Researcher: The target is bis(5'-nucleosyl)-tetraphosphatase [asymmetrical] from Chlamydiota: MKEQSFGVIPLRRGDGEWEILLVLHGKGHWAFPKGHPEEGETPQETATRELFEETALTVKRQLFSQPLKEHYFFKREGGVVEKNVTYLLAEVEGEVEIQVEEISDFRWIPLIQAERLATFPETKRLIQQLQEIGLS

The starting design is an 83-residue minibinder: SEEDRTLPEQRELAQAAYTVWFNRHLNRRIKEVLARFPGIGEGALQREIAKIAAALEREYDAIAARFGSDNPAGLRRYLLANA

Modelled complex:
């Protein structure tokens, strides 16, 4: 089974450094907001809608022109799922209000420290890629 | 705190740890298959994935048996440490 999701990697400017938002999905893992497209949505429309639904945040501006991607497998009832996620890297605005049915916690973290909080290697790899981009 | 959690709450956290442990090992082993067989066909890949999943289920059963049904906190710590 193959699935595709879209999300936002949410950054904000702190005191002289970028901070990144990680959300705790259920009680299981720290990752970025994402979800499945609804009928007629573009990838960007899905990403921004899922960001808003899960965190109440909105995109202020896109920070990088190319999408960031992760690819992984996980077990679900019915078998192993192959998953692809495409992320928009964006500066976001607003105050986080989590959707408690899907997100159990959130944390703003300096980007240079965030790799350790992410649960899965695929998410850690994305954070490493962000540091290589060299956001100013 | 962990000390204040009921046994059912500890079991839920152990279930979450199982998901992390399983998925990390699954992806590690699939990556090894893909590296070893870069031209692998979709059907052969699905068969290898099924074998990996079955092996991990057996490994989990052996791990869980070591802790028993009344030590989910120990199981959780082991799974997270070995994910």
């Amino acid at each position: 089974m193959k699935e595709q999701s879209f999300g936002v990697i949410p950054l904000r400017r702190g005191d002289g450094e970028w901070e990144i938002l990680l959300v705790l999905h259920g009680k299981g893992h720290w990752a970025f907001p994402k979800g499945h497209p609804e009928e007629g949505e573009t990838p960007q429309e899905t990403a921004t809608r899922e960001l808003f639904e899960e965190t109440a945040l909105t995109v202020k501006r896109q920070l990088f022109s190319q999408p960031l991607k992760e690819h992984y497998f996980f077990k679900r009832e019915g078998g192993v799922v192959e998953k692809n996620v495409t992320y928009l890297l964006a500066e976001v605005e607003g105050e986080v209000e989590i959707q408690v049915e899907e997100i159990s916690d959130f944390r703003w973290i300096p980007l240079i420290q965030a790799e350790r909080l992410a649960t899965f290697p695929e998410t850690k790899r994305l954070i490493q890629q962000l540091q290589e981009i060299g956001l100013s | 705190s962990e000390e204040d959690r009921t046994l059912p709450e500890q079991r839920e956290l152990a279930q979450a740890a199982y998901t992390v442990w399983f998925n990390r090992h699954l992806n590690r082993r699939i990556k090894e298959v893909l590296a070893r067989f870069p031209g692998i066909g979709e059907g052969a890949l699905q068969r290898e994935i099924a074998k990996i999943a079955a092996a991990l289920e057996r490994e989990y059963d052996a791990i869980a048996a070591r802790f028993g049904s009344d030590n989910p906190a120990g199981l959780r710590r082991y799974l997270l440490a070995n994910a």

How does it sit?

Modeller: All structures and outcomes here are computed predictions, not measurements. The binder's first helix lays V20, N23, R24, L26, N27 and I30 across the target's Y72 to K75 strand and its T119 to P121 stretch. N23 and N27 hydrogen-bond to that strand's backbone. From the second helix, I49 meets target F73 and V80, and E57 forms a salt bridge with target K75.

Researcher: What comes of L to M at position 26, K to R at position 31 and E to N at position 42?

Modeller: The modelled interaction gets weaker. Binder M26 keeps leucine's partners, R31 gains bonds to target E122 and the H71 backbone, and N42 removes a like charge near target E82. These seemingly helpful contacts leave the loss unexplained, and the starting design stays.

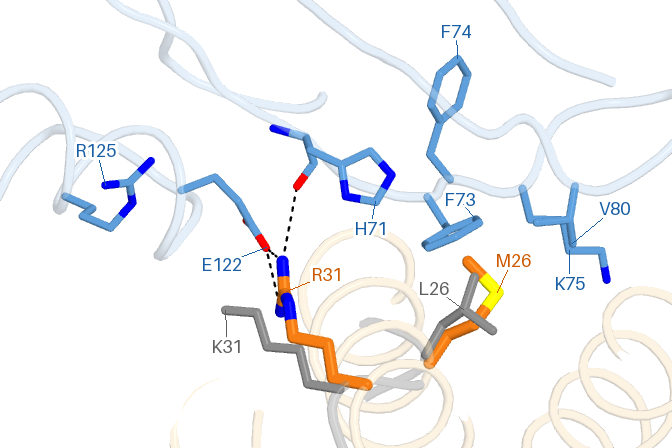
L to M at position 26 and K to R at position 31 near target F73, V80 and E122, with old side chains gray, new ones orange and target residues blue. Dashes in these pictures mark polar contacts in a single prediction; the text counts only contacts that most of the models share.

Researcher: And R to L at position 11, F to V at position 22 and A to Q at position 55?

Modeller: This is predicted to bind far better and becomes the best design so far. Binder V22 still touches target K75, while L11 and Q55 have no lasting contact. Binder E12, T19 and L26 gain contacts with target K27, F74 and K75, respectively. The smaller valine may let the helix settle, but no edit is isolated.

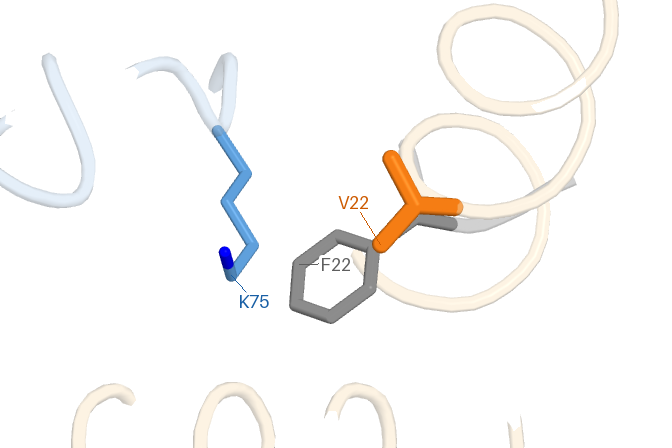
F to V at position 22, beside target K75.

Researcher: What about N to D at position 23?

Modeller: The calculation strongly disfavors it. Binder D23 keeps asparagine's contacts, but T19 loses target F74 and A53 loses target K75. Burying a charge against target F74 and F120 is probably costly.

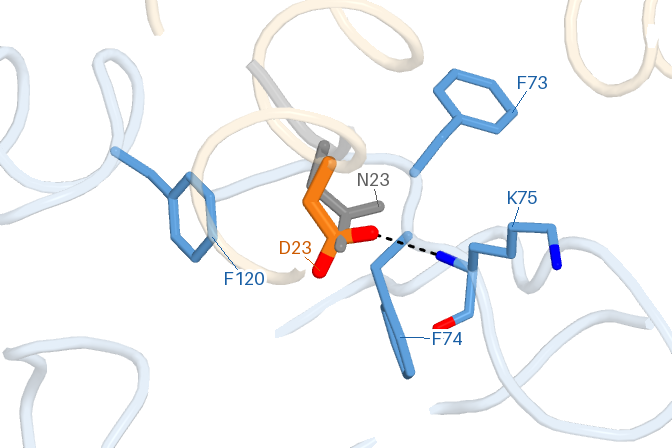
N to D at position 23, among target F74, K75 and F120.

Researcher: R to Y at position 24?

Modeller: The modelled interaction gets stronger, and the edit carries forward. Arginine touched target F120 and bonded to the T119 backbone; tyrosine rests on target P121, while binder N23 gains packing against target K75. An uncharged ring may suit proline's nonpolar surface.

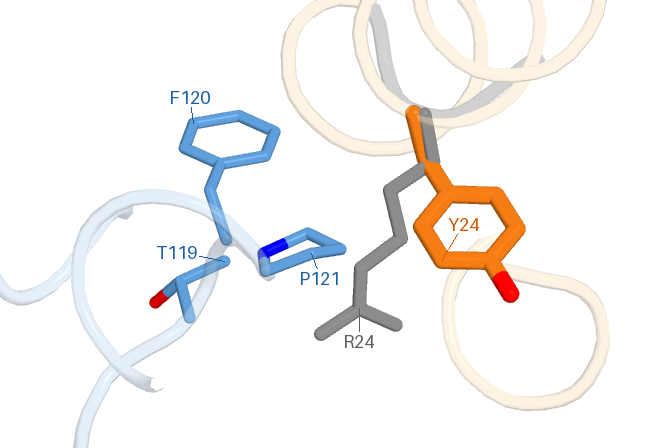
R to Y at position 24, near target T119, F120 and P121.

Researcher: A to L at position 16, with N to F at position 27?

Modeller: Predicted binding is far worse, with no reliable placement of the binder. Its A16 lay against target K27, and N27 bonded to the target's F73 backbone. A phenylalanine side chain cannot make that bond, though either edit could be responsible.

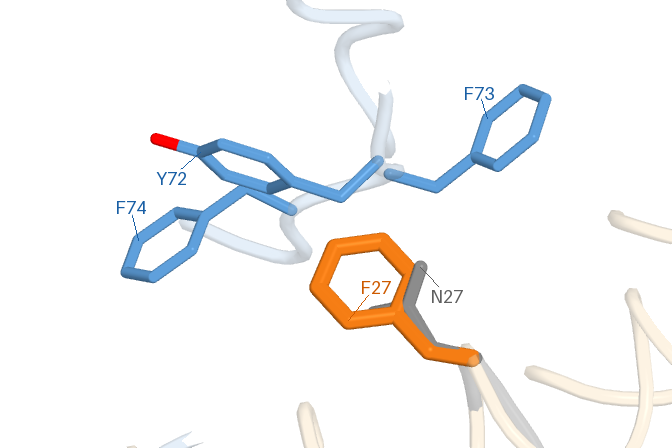
N to F at position 27, overlaid on the earlier pose near target Y72, F73 and F74.

Researcher: How does V to D at position 22 fare?

Modeller: It is heavily disfavored by the calculation. A glancing contact with target K75 becomes a salt bridge, but binder A16, T19 and V20 lose target K27, F74 and T119, respectively. The new pairing may pull the helix out of place.

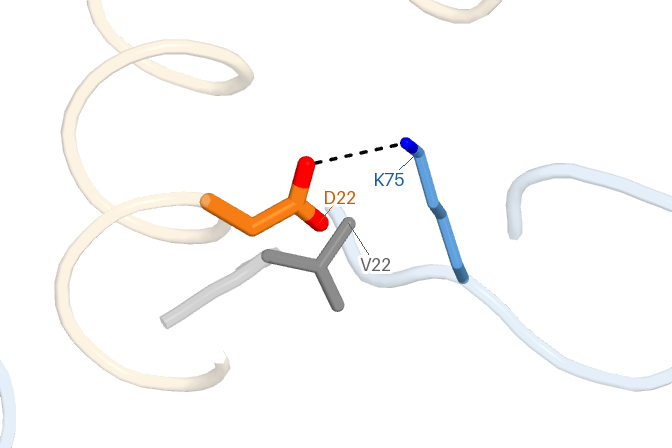
V to D at position 22, beside target K75.

Researcher: E to D at position 2?

Modeller: Predicted binding is essentially unchanged. Neither acid holds a target contact from this binder loop, and E2 stays.

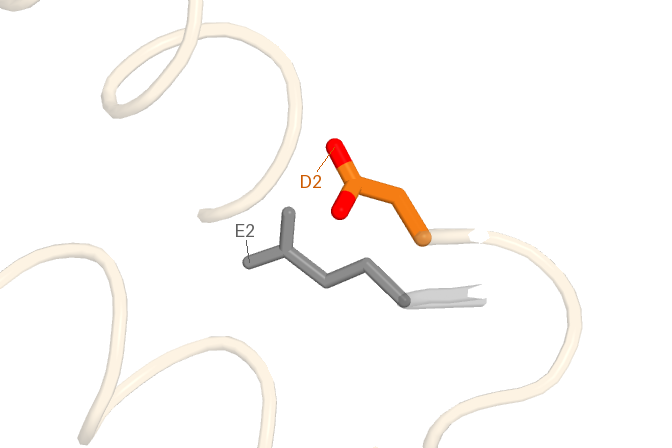
E to D at position 2, with no target residue nearby.

Researcher: Y to N at position 18, V to W at position 20 and N to M at position 23?

Modeller: The modelled interaction gets much weaker, and the pose is uncertain. Binder Y18 grazed target K75, V20 sat against target G28 and T119, and N23 bonded to the K75 backbone. Tryptophan may crowd its site, and methionine lacks the bonding amide, but their effects cannot be separated.

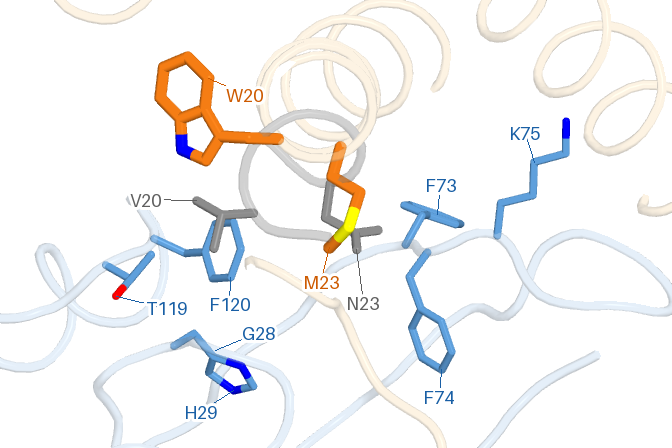
N to M at position 23 and V to W at position 20, near target G28, K75, T119 and F120.

Researcher: A to E at position 16, Y to A at position 24 and E to W at position 42?

Modeller: This is predicted to bind far worse. The original residues touched target K27, P121 and, faintly, K2, respectively. Alanine would offer P121 less surface, but without a dependable pose the cause stays open.

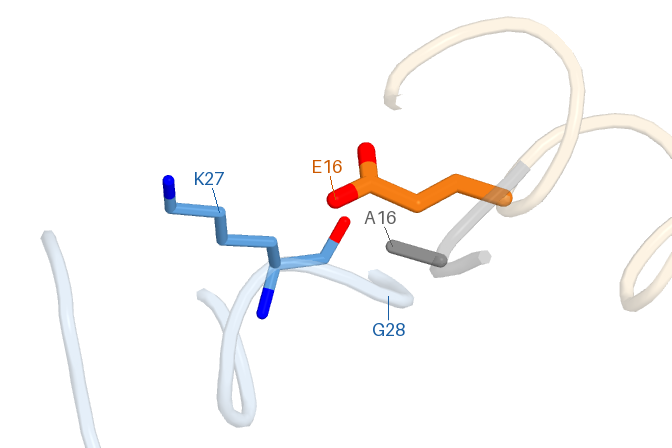
A to E at position 16, near target K27 and G28.

Researcher: And A to E at position 16 with N to F at position 23?

Modeller: The calculation disfavors the pair. Binder position 16 shifts from target K27 to G28. F23 spreads onto target Y72, P121 and E122 but gives up the K75 backbone bond, and binder Y24 loses P121. Broader packing may not repay those losses.

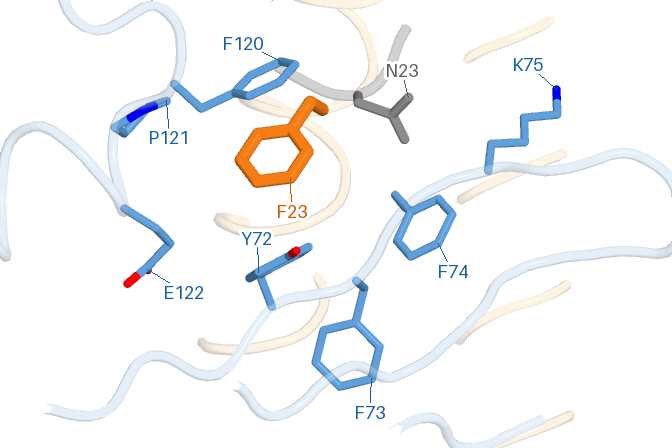
N to F at position 23, among target Y72, F74, K75 and F120.

Researcher: Y to W at position 18?

Modeller: Predicted binding falls sharply. Tyrosine only brushed target K75, and tryptophan makes no lasting contact, a difference too small to explain the drop.

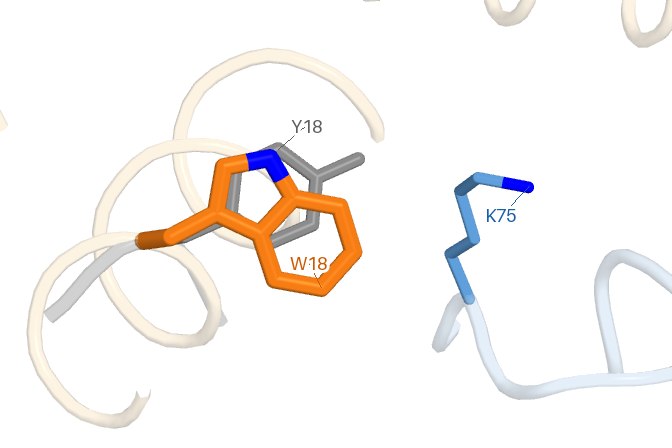
Y to W at position 18, near target K75.

Researcher: V to F at position 22, N to Q at position 27 and I to V at position 30?

Modeller: The modelled interaction weakens. Binder F22 touches target K75 and V30 keeps target F73, but Q27 trades the F73 backbone bond for one to the target's E122 backbone. The longer amide may fit the strand poorly, though this trial does not isolate it.

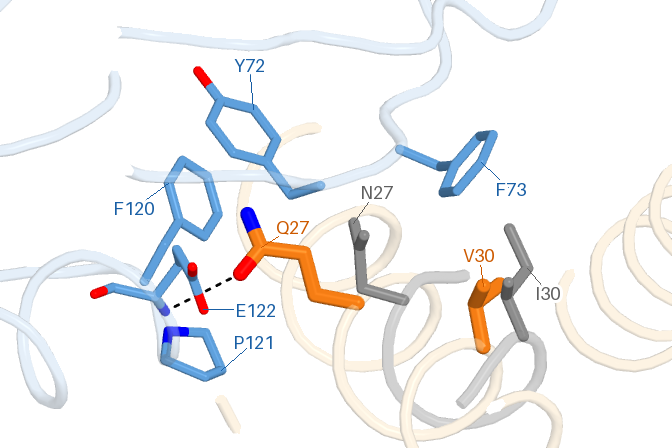
N to Q at position 27 and I to V at position 30, near target Y72, F73 and E122.

Researcher: What does A to L at position 16 do alone?

Modeller: It is predicted to bind far worse. Alanine nestled against target K27, whereas leucine only skims K27, G28 and T119. Binder T19, N23 and I49 also lose packing on the target strand, suggesting that the added bulk shifts the binder.

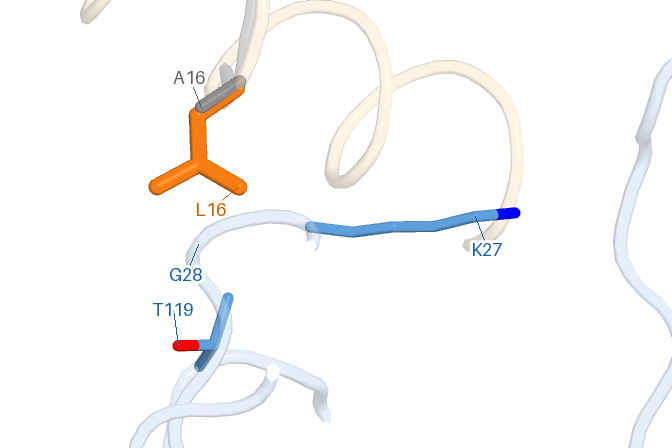
A to L at position 16 near target K27, G28 and T119, with the old binder overlaid on the new pose.

Researcher: A to G at position 16, I to K at position 30 and A to I at position 53?

Modeller: The calculation strongly disfavors them and yields no trustworthy pose. The replaced residues lay against target K27, F73 and K75, respectively. Glycine may loosen the helix, lysine brings charge to an aromatic patch, and isoleucine may crowd K75; any could contribute.

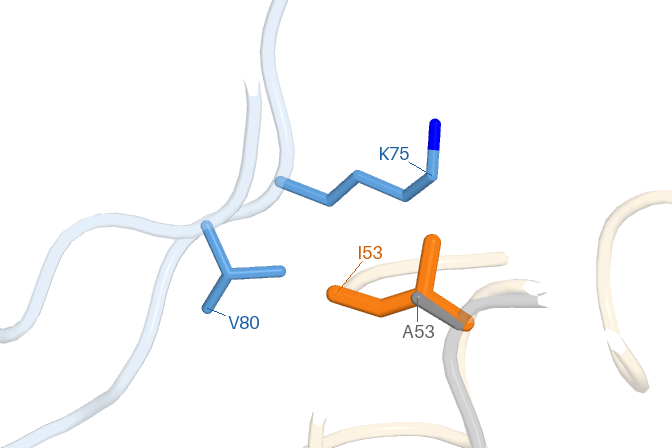
A to I at position 53, overlaid on the earlier pose near target K75 and V80.

Researcher: T to V at position 19, with N to Y at position 27?

Modeller: The modelled interaction gets far weaker. Binder V19 retains target F74, but Y27 leaves target F73 for P121 and E122. The lost backbone bond is the likelier cause.

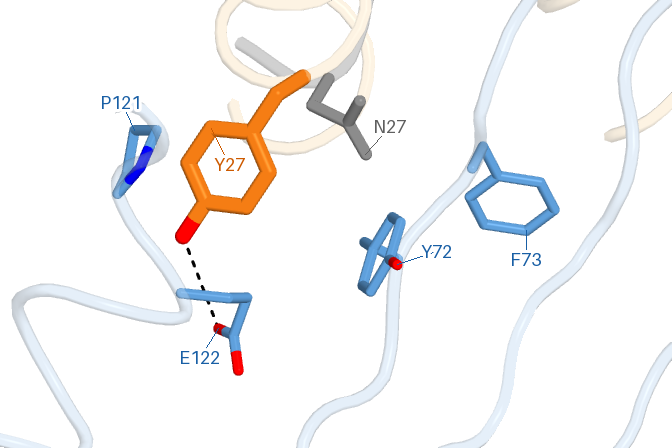
N to Y at position 27, near target F73, P121 and E122.

Researcher: Y to I at position 24, with A to V at position 53?

Modeller: The calculation favors this pair, making it the best design so far. Binder I24 covers target F120 as well as P121, and V53 keeps alanine's contact with target K75. Binder V22 gains packing on K75 as L26 loses it. Both branched side chains may fill space better, so neither gets sole credit.

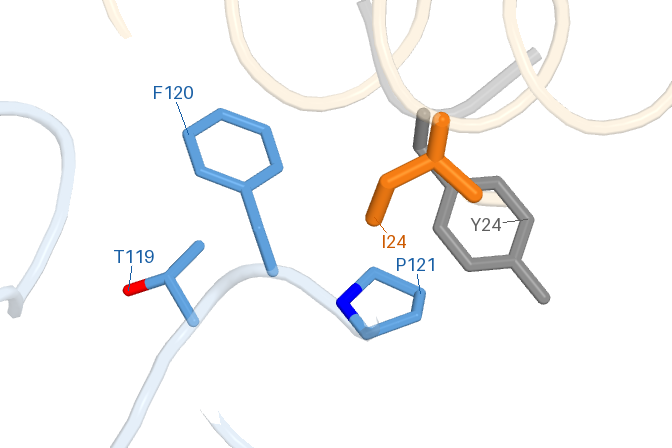
Y to I at position 24, near target T119, F120 and P121.

Researcher: T to I at position 19, V to M at position 20 and N to M at position 27?

Modeller: Predicted binding is much worse, and no clear pose emerges. Binder T19 touched target F74, and V20 met target T119 and F120. Larger replacements may not fit, and M27 lacks the amide that held the target's F73 backbone.

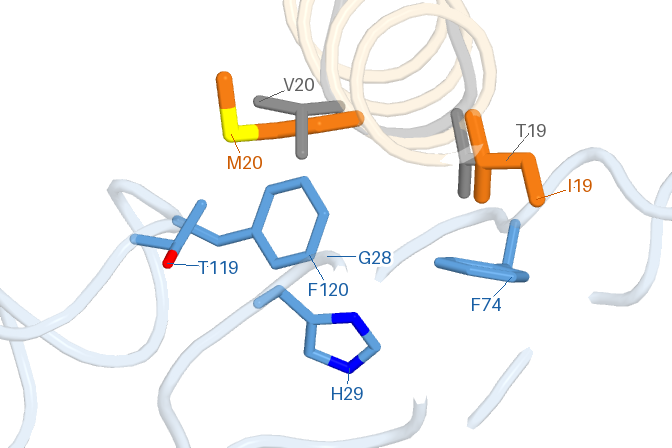
V to M at position 20 and T to I at position 19, overlaid on the earlier pose near target F74, T119 and F120.

Researcher: E to F at position 12, V to A at position 22 and V to G at position 53?

Modeller: The modelled interaction weakens greatly. Binder F12 forfeits the salt bridge with target K27 and merely grazes G26. A22 and G53 no longer reach target K75, and binder Y18 and N23 lose contacts there too. Uncovering both lysines probably outweighs a new bridge from binder K31 to target E122.

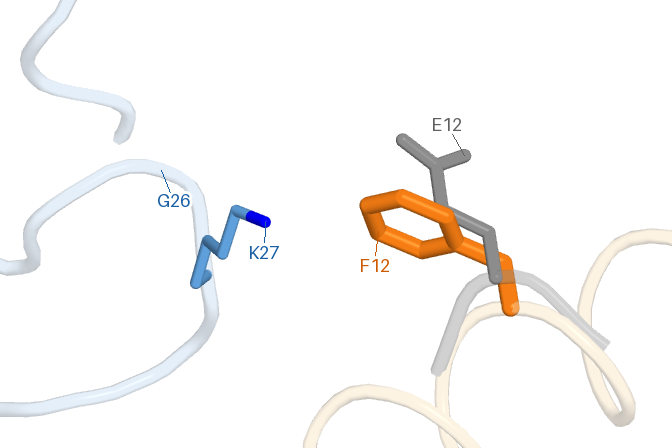
E to F at position 12, near target G26 and K27.

Researcher: Which design is best overall?

Modeller: The one carrying L11, V22, I24, V53 and Q55, predicted to bind far better than the start, with a confidently modelled interface: SEEDRTLPEQLELAQAAYTVWVNIHLNRRIKEVLARFPGIGEGALQREIAKIVAQLEREYDAIAARFGSDNPAGLRRYLLANA

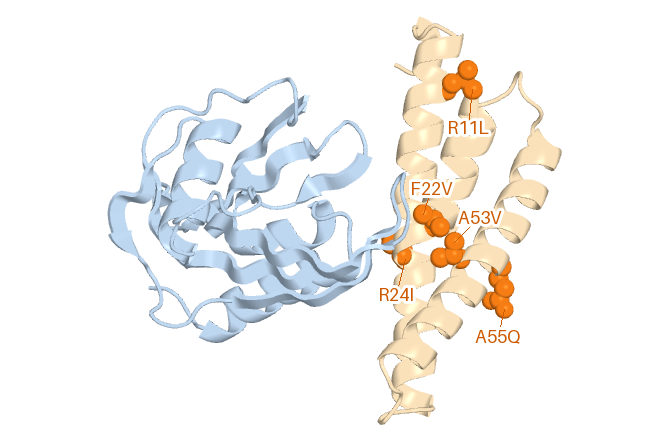
The final complex, with the target pale blue, the binder pale orange and side chains that differ from the start as orange spheres.

Researcher: What does this target want from a binder?

Modeller: The predictions favor short, neutral amides at binder positions 23 and 27, bonded to the target backbone at K75 and F73. Nonpolar packing surrounds them: binder V20 and I24 on the target's T119 to P121 stretch, L26 and I49 on target F73 and V80, and I30 on F73. Target K75 sits among binder Y18, V22, V53 and E57, while target K27 pairs with binder E12.

As single edits, aspartate at 22 or 23, leucine at 16 and tryptophan at 18 are strongly disfavored. Every trial replacing N27 or enlarging V20 also loses, though always alongside other edits. The predictions favor keeping A16 small and the first helix seated on the strand over adding bulk or salt bridges that disturb that fit.